# Editing an antibody Fv against a Ferroplasma DNA polymerase beta subunit

The surface this antibody covers on the DNA polymerase beta subunit from Ferroplasma spans helices, strands and loops, with acidic and basic side chains lying among hydrophobic ones. Every structure and binding outcome described here comes from computation rather than experiment.

Target sequence, possibly a single domain: MQKKYSNSVPKIYKLDYKLIMDKLKEYANRCEAKGSVLTILIGSLAKKDYSPFSDADIVIINKTQKNIIDFLAPDMPIDIEPRLYTINEIYNMSKEKKRIVYEMVKNGIVLSGDKDLLDKIRELYYR

Starting Fv: VH: QVQLVQSGAEVKKPGASVKVSCKASGYTFTSYDIHWVRQAPGQGLEWMGYIRILSGRAKYNEKFKGKATMTSDTSASTAYMELSSLRSDDTAVYYCARGDPDYFALDYWGQGTTVTVSS VL: DIVMTQSPSTLSASVGDRVTITCKASQSIEIGLAWYQQKPGKAPKLLISDASKLQSGVPSRFSGSGSGTEFTLTISSLQPDDFATYFCQQNLSKPLTFGQGTKLEIK

Co-folded model of the target and the binder:
């Protein structure tokens, strides 16, 4: 027996995906204002395989090392799980084929920033 | 060397609670998650949840919400899991394991803590 | 929850044999699969992450392959130290779930 579409939101879940995505874009704009060069949603929300318990897993790439405390967002309607990297760190992780880079290039949704950087990351990962 | 050392075996009666500790050494404690996995006698492995040490936020397998509480003390490099309202079917070995927050393979495990619940 | 089904449940083999253990996921987990080895009374040990990435310090006779729903762990030439129980685990989606285990026994 085939199930109905996996990306449907059941009536018992309270998540409004459009509202959440709009709020995540607002969050990404705050990251860009702090100097972030690329902000990408990964994980269950990016794959539309989410539940009421889902976090927003967000990869945030900066030119320099940043303090994670400055990227926490307790004011959001969903928990933000920020994952901070410098450009050099993400390049090295791409060459090492780290799982988080796979998630970025395969399933990631760019919220803000430099899509050419993502293309470079994809190139390094698949090389 | 990365090492996770757990507290010793516990024998409890039904209705009691137990708090298992997991002391980490050999790495930057705040850079990784601590997961908890149980194994009932003669059974397979069951994921209970994790705590992201950096943020202090825990996420639970729905089966264990209300049963397990995961916390940490970063100054002591120690994670904890408390089990409440123990029942005989909570008898198991409980493992802590380190997880890379960037991917979720469990690369280092504690030795396990046996919790026995009997009347 | 994503159900992970291993086969066989028990495998008897001799030193030097090539053995293969299969793990099937109830829905696609892409490459989000790990393999663990567990000996009696001991904690599991990570062998392979991301379906095929060998963990540092694990002998090269261990290999993993697959993506999507079908995965295999292969031991190319079985050694005495390899007799243990093997678990697969998906880690793409929460809750993380394990296969029921495959006990590898000496023939």
């Amino acid at each position: 027996m085939q199930k109905k579409y996996s990306n449907s939101v059941p009536k018992i879940y309270k998540l409004d995906y459009k509202l959440i995505m709009d709020k995540l874009k607002e969050y990404a704009n705050r990251c860009e204002a702090k100097g972030s060069v690329l902000t990408i949603l990964i994980g269950s929300l990016a794959k539309k395989d989410y539940s009421p318990f889902s976090d927003a897993d967000i990869v945030i790439i900066n030119k320099t090392q940043k303090n994670i405390i400055d990227f926490l967002a307790p004011d959001m309607p969903i928990d933000i799980e920020p994952r901070l990297y410098t450009i050099n760190e993400i390049y090295n992780m791409s060459k090492e084929k780290k799982r988080i880079v796979y998630e970025m290039v395969k399933n990631g949704i760019v919220l803000s920033g430099d899509k050419d950087l993502l293309d470079k990351i994809r190139e390094l990962y698949y090389r | 060397q990365v090492q996770l050392v757990q507290s010793g075996a516990e024998v409890k009666k039904p209705g009691a609670s137990v708090k298992v500790s997991c002391k980490a050494s050999g790495y930057t404690f705040t850079s990784y998650d601590i997961h908890w996995v149980r194994q009932a006698p003669g059974q397979g492995l069951e994921w209970m949840g994790y705590i992201r040490i950096l943020s202090g936020r825990a996420k639970y397998n729905e089966k264990f919400k209300g049963k397990a509480t995961m916390t940490s003390d970063t100054s002591a490099s120690t994670a904890y899991m408390e089990l409440s309202s123990l029942r005989s079917d909570d008898t198991a070995v409980y493992y802590c394991a380190r997880g890379d927050p960037d991917y979720f393979a469990l690369d280092y495990w504690g030795q396990g803590t046996t919790v026995t619940v009997s009347s | 929850d994503i159900v992970m089904t291993q086969s066989p449940s028990t495998l008897s083999a001799s030193v030097g044999d090539r053995v293969t253990i299969t793990c099937k996921a109830s829905q696609s987990i892409e490459i989000g699969l790990a393999w663990y080895q567990q000996k009696p009374g001991k904690a599991p040990k990570l062998l392979i992450s991301d379906a095929s990435k060998l963990q540092s310090g694990v002998p090269s006779r261990f290999s993993g392959s697959g993506s999507g729903t079908e995965f295999t762990l292969t031991i190319s030439s079985l050694q005495p130290d390899d007799f243990a129980t093997y678990f697969c685990q998906q880690n793409l989606s929460k809750p993380l779930t394990f296969g029921q285990g495959t006990k590898l026994e000496i023939k």

Binder residues are labelled VH or VL, and numbering runs sequentially along each chain instead of following an antibody scheme. Each variant is made from and compared with the current lead, initially the starting Fv.

## 1. VL I31->S

VL I31->S gives a poorer predicted binder and is dropped. In the current lead, this CDR-L1 isoleucine rests against target Y102, whereas the serine variant has no reliable modelled pose. Serine is small and polar, so it probably gives up useful hydrophobic contact with the ring.

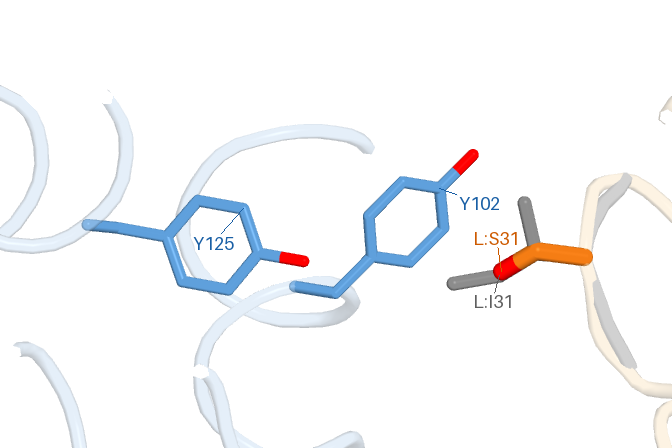
VL I31->S is overlaid on the earlier pose near target Y102 and Y125, with the old side chain gray, the new one orange and target residues blue. Only one of the repeated predictions is pictured each time, with dashes for its possible hydrogen bonds; the text goes by what most predictions agree on, which may be fewer bonds.

## 2. VH R52->E + VH D102->N

With VH R52->E + VH D102->N, the design ranks lower, and the current lead stands. VH R52, in CDR-H2, forms a salt bridge with target E81 but lies near the positive target R83. VH D102, in CDR-H3, hydrogen-bonds to target Y85 and touches target I100. The variant cannot be placed with confidence. Repulsion between the new glutamate and target E81 is plausible, although either edit could be responsible.

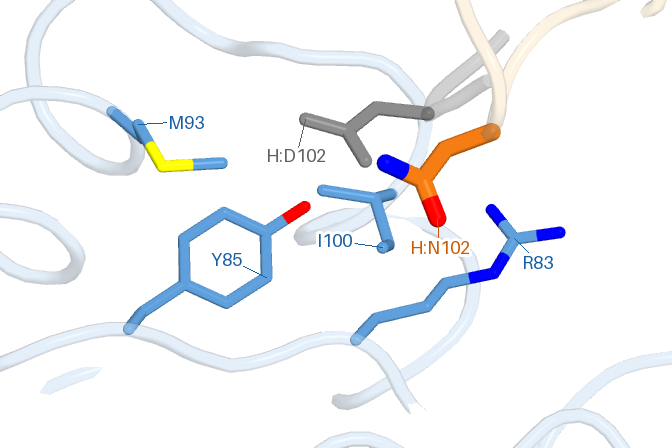
VH D102->N is overlaid on the earlier pose beside target R83, Y85, M93 and I100.

## 3. VL I31->T + VL S93->Y

The pair VL I31->T + VL S93->Y ranks lower and is set aside. VL S93, in CDR-L3, has no consistent partner beforehand, and the variant's pose is uncertain. Threonine keeps isoleucine's branching but offers target Y102 less nonpolar surface. That explanation agrees with variant 1, though the bulky new tyrosine may also contribute.

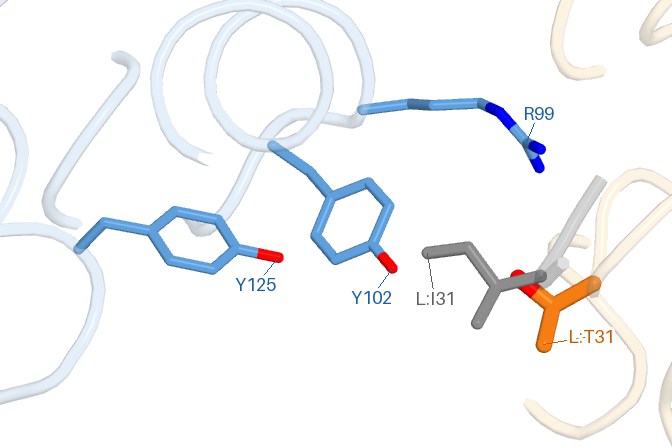
VL I31->T is shown with target R99, Y102 and Y125.

## 4. VH D102->Y + VL G32->E

Combining VH D102->Y + VL G32->E yields a poorer predicted binder, so neither edit is kept. A large ring replaces the aspartate that meets target Y85 and I100, while a charged side chain replaces a CDR-L1 glycine that only grazes target R99. Either could crowd the interface, but there is no dependable pose to show it.

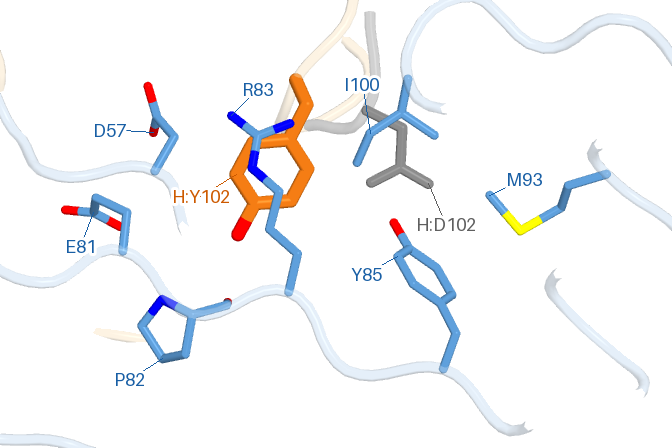
VH D102->Y is laid onto the earlier pose among target residues including R83, Y85, M93 and I100.

## 5. VH D102->Q + VL L92->Y

VH D102->Q + VL L92->Y makes a far better predicted binder, which becomes the current lead. Glutamine preserves the hydrogen bond to target Y85 and the contact with target I100, without the negative charge. In CDR-L3, leucine only brushes target K47, R99 and E103, whereas tyrosine lies against K47 and makes a backbone hydrogen bond to it. An aromatic face suits the hydrocarbon stem of a lysine.

Hydrogen bonds also appear from VL E30 to target Y102 and from VL S93 to target D49, suggesting that VL settles more snugly. The gain cannot be divided between the two edits.

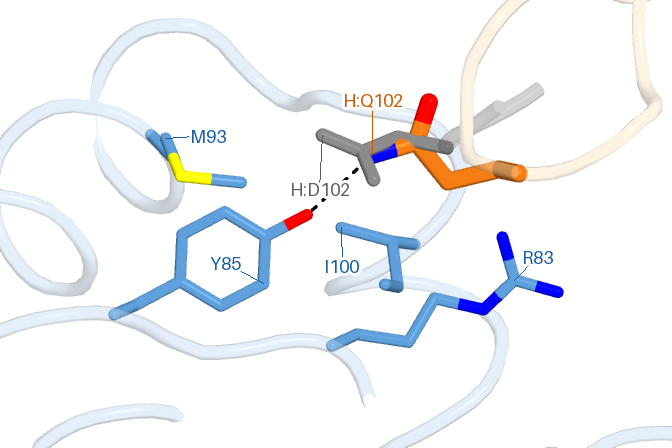
VH D102->Q is shown with target R83, Y85, M93 and I100.

## 6. VL D50->W + VL S93->H

The variant carrying VL D50->W + VL S93->H ranks far lower and is discarded. VL D50, in CDR-L2, sits against target R99 in a salt bridge, and VL S93 now hydrogen-bonds to target D49. No trustworthy pose emerges after the edits. Tryptophan cannot supply the charge for that bridge, and histidine may not fit where serine does.

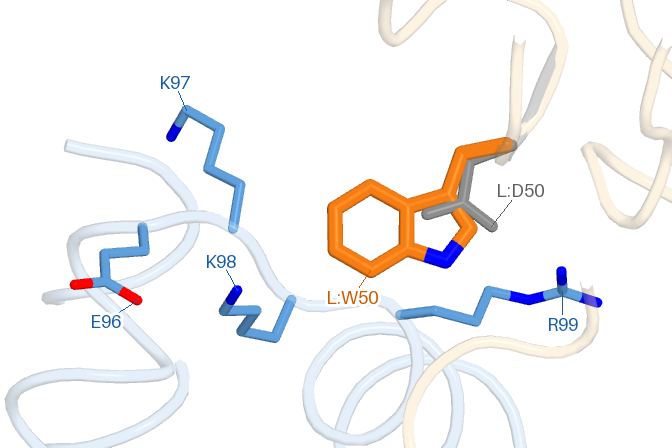
VL D50->W is overlaid on the earlier pose beside target E96, K97, K98 and R99.

## 7. VL G32->W

VL G32->W produces a far poorer predicted binder, leaving the current lead in place. The glycine lies just within reach of target R99, and with tryptophan the model finds no convincing placement. Together with variant 4, this suggests that the position has little room or needs glycine's backbone freedom. A residue with little contact is not necessarily free to change.

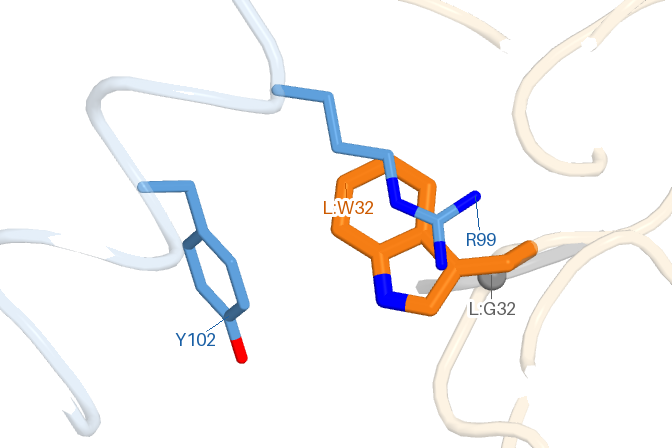
VL G32->W is shown near target R99 and Y102.

## 8. VL E30->L

After VL E30->L, the design ranks far lower, and the glutamate stays. This CDR-L1 residue hydrogen-bonds to target Y102 and N107 and leans on target K106, despite the like charge of target E103 nearby. The leucine variant's pose is unresolved. The polar contacts are probably worth more than any relief from repulsion.

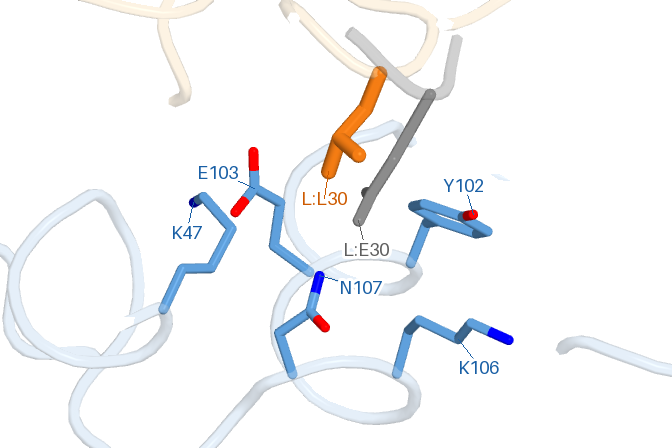
VL E30->L is shown with target K47, Y102, E103, K106 and N107.

## 9. VH Q102->L + VL D50->L

VH Q102->L + VL D50->L is a far poorer predicted binder and is not carried forward. Leucine side chains can reproduce neither the hydrogen bond from VH Q102 to target Y85 nor the salt bridge from VL D50 to target R99. Either loss might explain the result, but the new contacts cannot be modelled reliably.

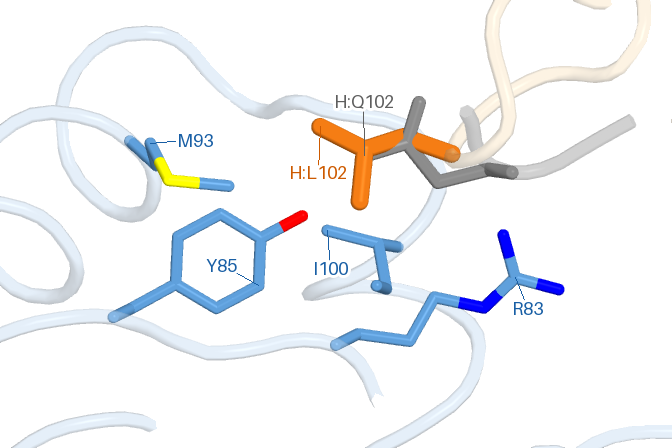
VH Q102->L is laid onto the earlier pose near target R83, Y85, M93 and I100.

## 10. VH R52->N

VH R52->N ranks higher and becomes the current lead. By this stage the arginine has lost its salt bridge to target E81 but remains close to target R83. Neutral asparagine removes that pairing of like charges and hydrogen-bonds to target E81, which likely explains the gain. VH Q102 also picks up contact with target M93 and backbone-to-backbone hydrogen bonds with target R99 and I100, so the effect seems to reach CDR-H3.

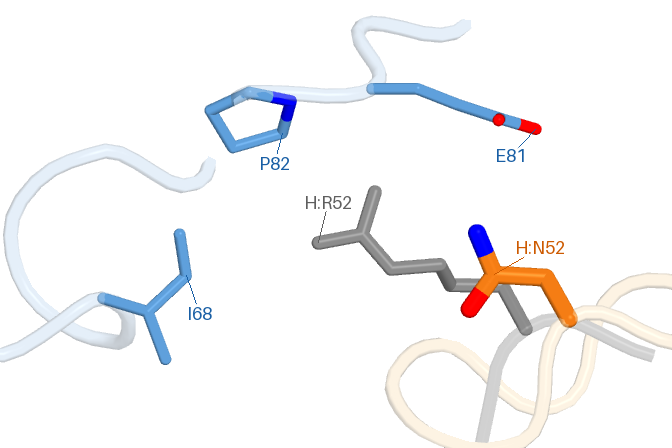
VH R52->N is shown with target I68, E81 and P82.

## 11. VL Y92->F

With VL Y92->F, the ranking is essentially unchanged, and the current lead keeps its tyrosine. Phenylalanine retains both the packing against target K47 and the backbone hydrogen bond to it. The hydroxyl therefore appears dispensable.

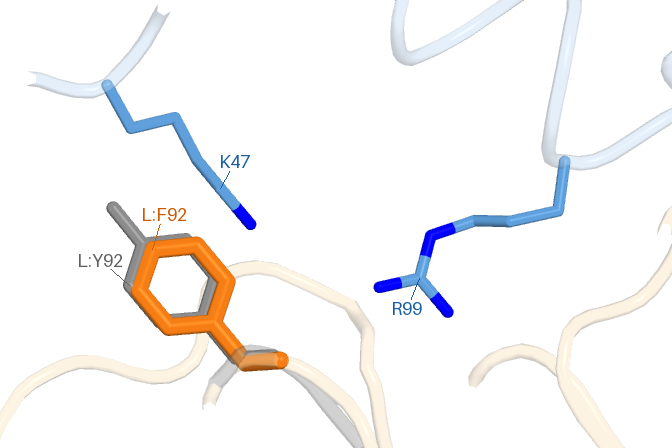
VL Y92->F is shown beside target K47 and R99.

## 12. VH P101->W + VL K53->D

Together, VH P101->W + VL K53->D rank far lower, and both are dropped. The CDR-H3 proline only skims target R83 and I100, while tryptophan presses against both and reaches target I42 and D57. In CDR-L2, lysine rests on target K97 and hydrogen-bonds to the backbone of target E96 and K97, but aspartate makes no lasting contact. The lost lysine contacts may outweigh the added packing, or removing proline may disturb the loop.

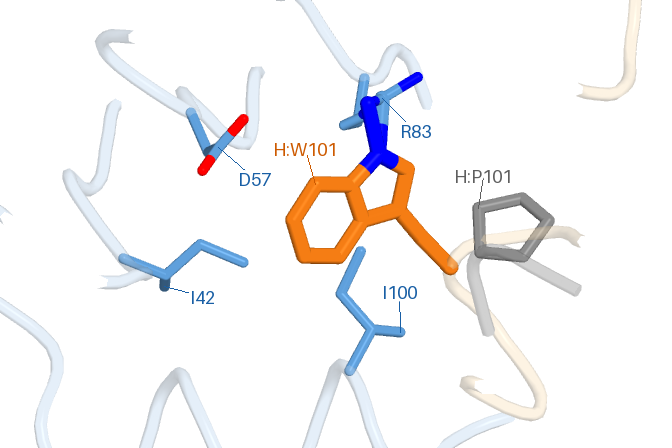
VH P101->W is shown with target I42, D57, R83 and I100.

## 13. VH Y50->N + VL D50->E

VH Y50->N + VL D50->E results in a far poorer predicted binder, so the current lead holds. The CDR-H2 tyrosine hydrogen-bonds to target D55, whereas the shorter asparagine finds no stable partner. VL E50 still touches target R99 but lacks the salt bridge. Both losses may matter, and the second shows that conserving a charge need not conserve its interaction.

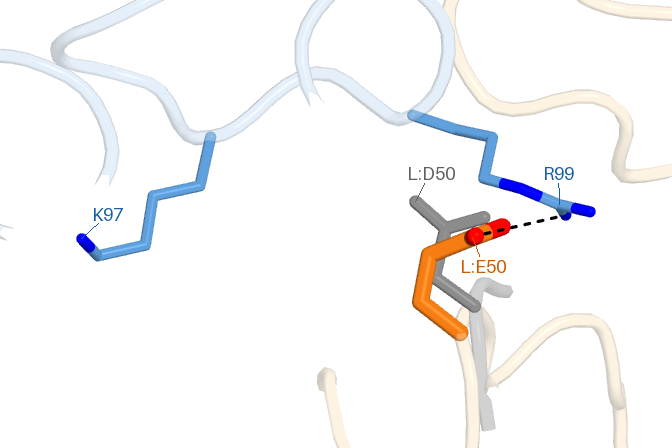
VL D50->E is shown near target K97 and R99.

## 14. VH Y103->D + VL N91->D

VH Y103->D + VL N91->D gives a better predicted binder, and both edits are kept. In CDR-H3, tyrosine contacts and hydrogen-bonds to target K98. Aspartate stays against that lysine, forms a salt bridge with it and hydrogen-bonds to the backbone of target R99. In CDR-L3, the asparagine's hydrogen bond to target R99 becomes a salt bridge. Both acids plausibly complement this basic patch, though neither is tested alone.

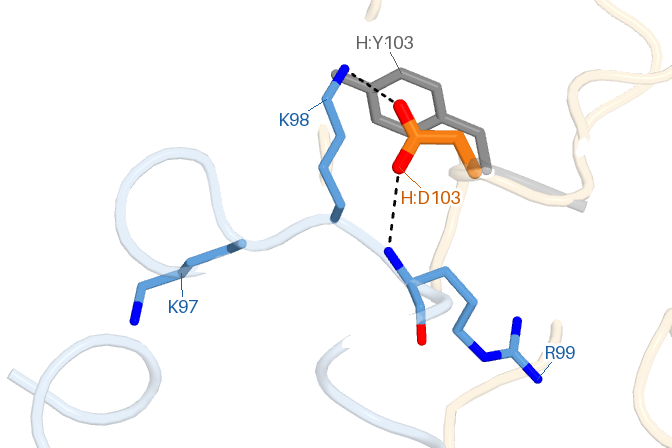
VH Y103->D is shown with target K97, K98 and R99.

## The final design and what the target favors

Variant 14 is the best of the series and a far better predicted binder than the start, with a confidently modelled interface. It carries VH R52->N + VH D102->Q + VH Y103->D + VL N91->D + VL L92->Y.

Final Fv: VH: QVQLVQSGAEVKKPGASVKVSCKASGYTFTSYDIHWVRQAPGQGLEWMGYINILSGRAKYNEKFKGKATMTSDTSASTAYMELSSLRSDDTAVYYCARGDPQDFALDYWGQGTTVTVSS VL: DIVMTQSPSTLSASVGDRVTITCKASQSIEIGLAWYQQKPGKAPKLLISDASKLQSGVPSRFSGSGSGTEFTLTISSLQPDDFATYFCQQDYSKPLTFGQGTKLEIK

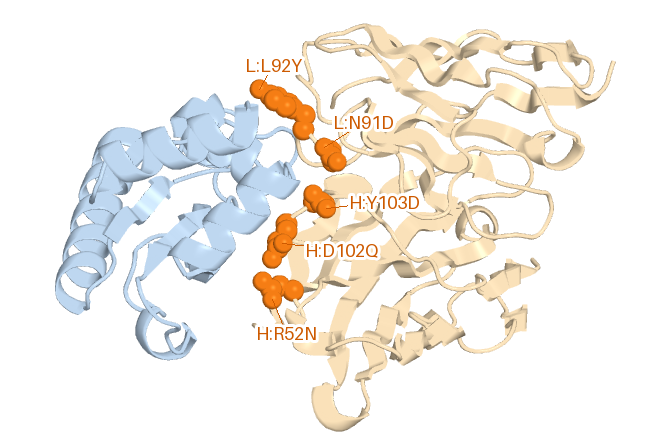
The final complex shows the target in pale blue and the binder in pale orange, with side chains that differ from the start as orange spheres.

The predictions favor short acidic side chains around target K98 and R99, supplied by VH D103, VL D50 and VL D91. Target D55 and D79 are met by basic residues, with VH K59 bridging both and VH R57 the latter. VH L54 covers target I68, and VH F104 lies against target R99, I100 and E103, although these four VH positions are never varied.

Elsewhere, the models prefer neutral amides at VH 52 and, less certainly, VH 102. They also favor an aromatic ring at VL 92 against target K47, a hydrophobic side chain at VL 31 against target Y102, and a hydrogen-bonding glutamate at VL 30.

The clearest changes to avoid are bulk at VL G32, a small polar residue at VL I31 and a nonpolar one at VL E30. Paired edits also argue against replacing VL D50, even with glutamate, and more tentatively against disturbing VL K53, VL S93, VH Y50 or VH P101.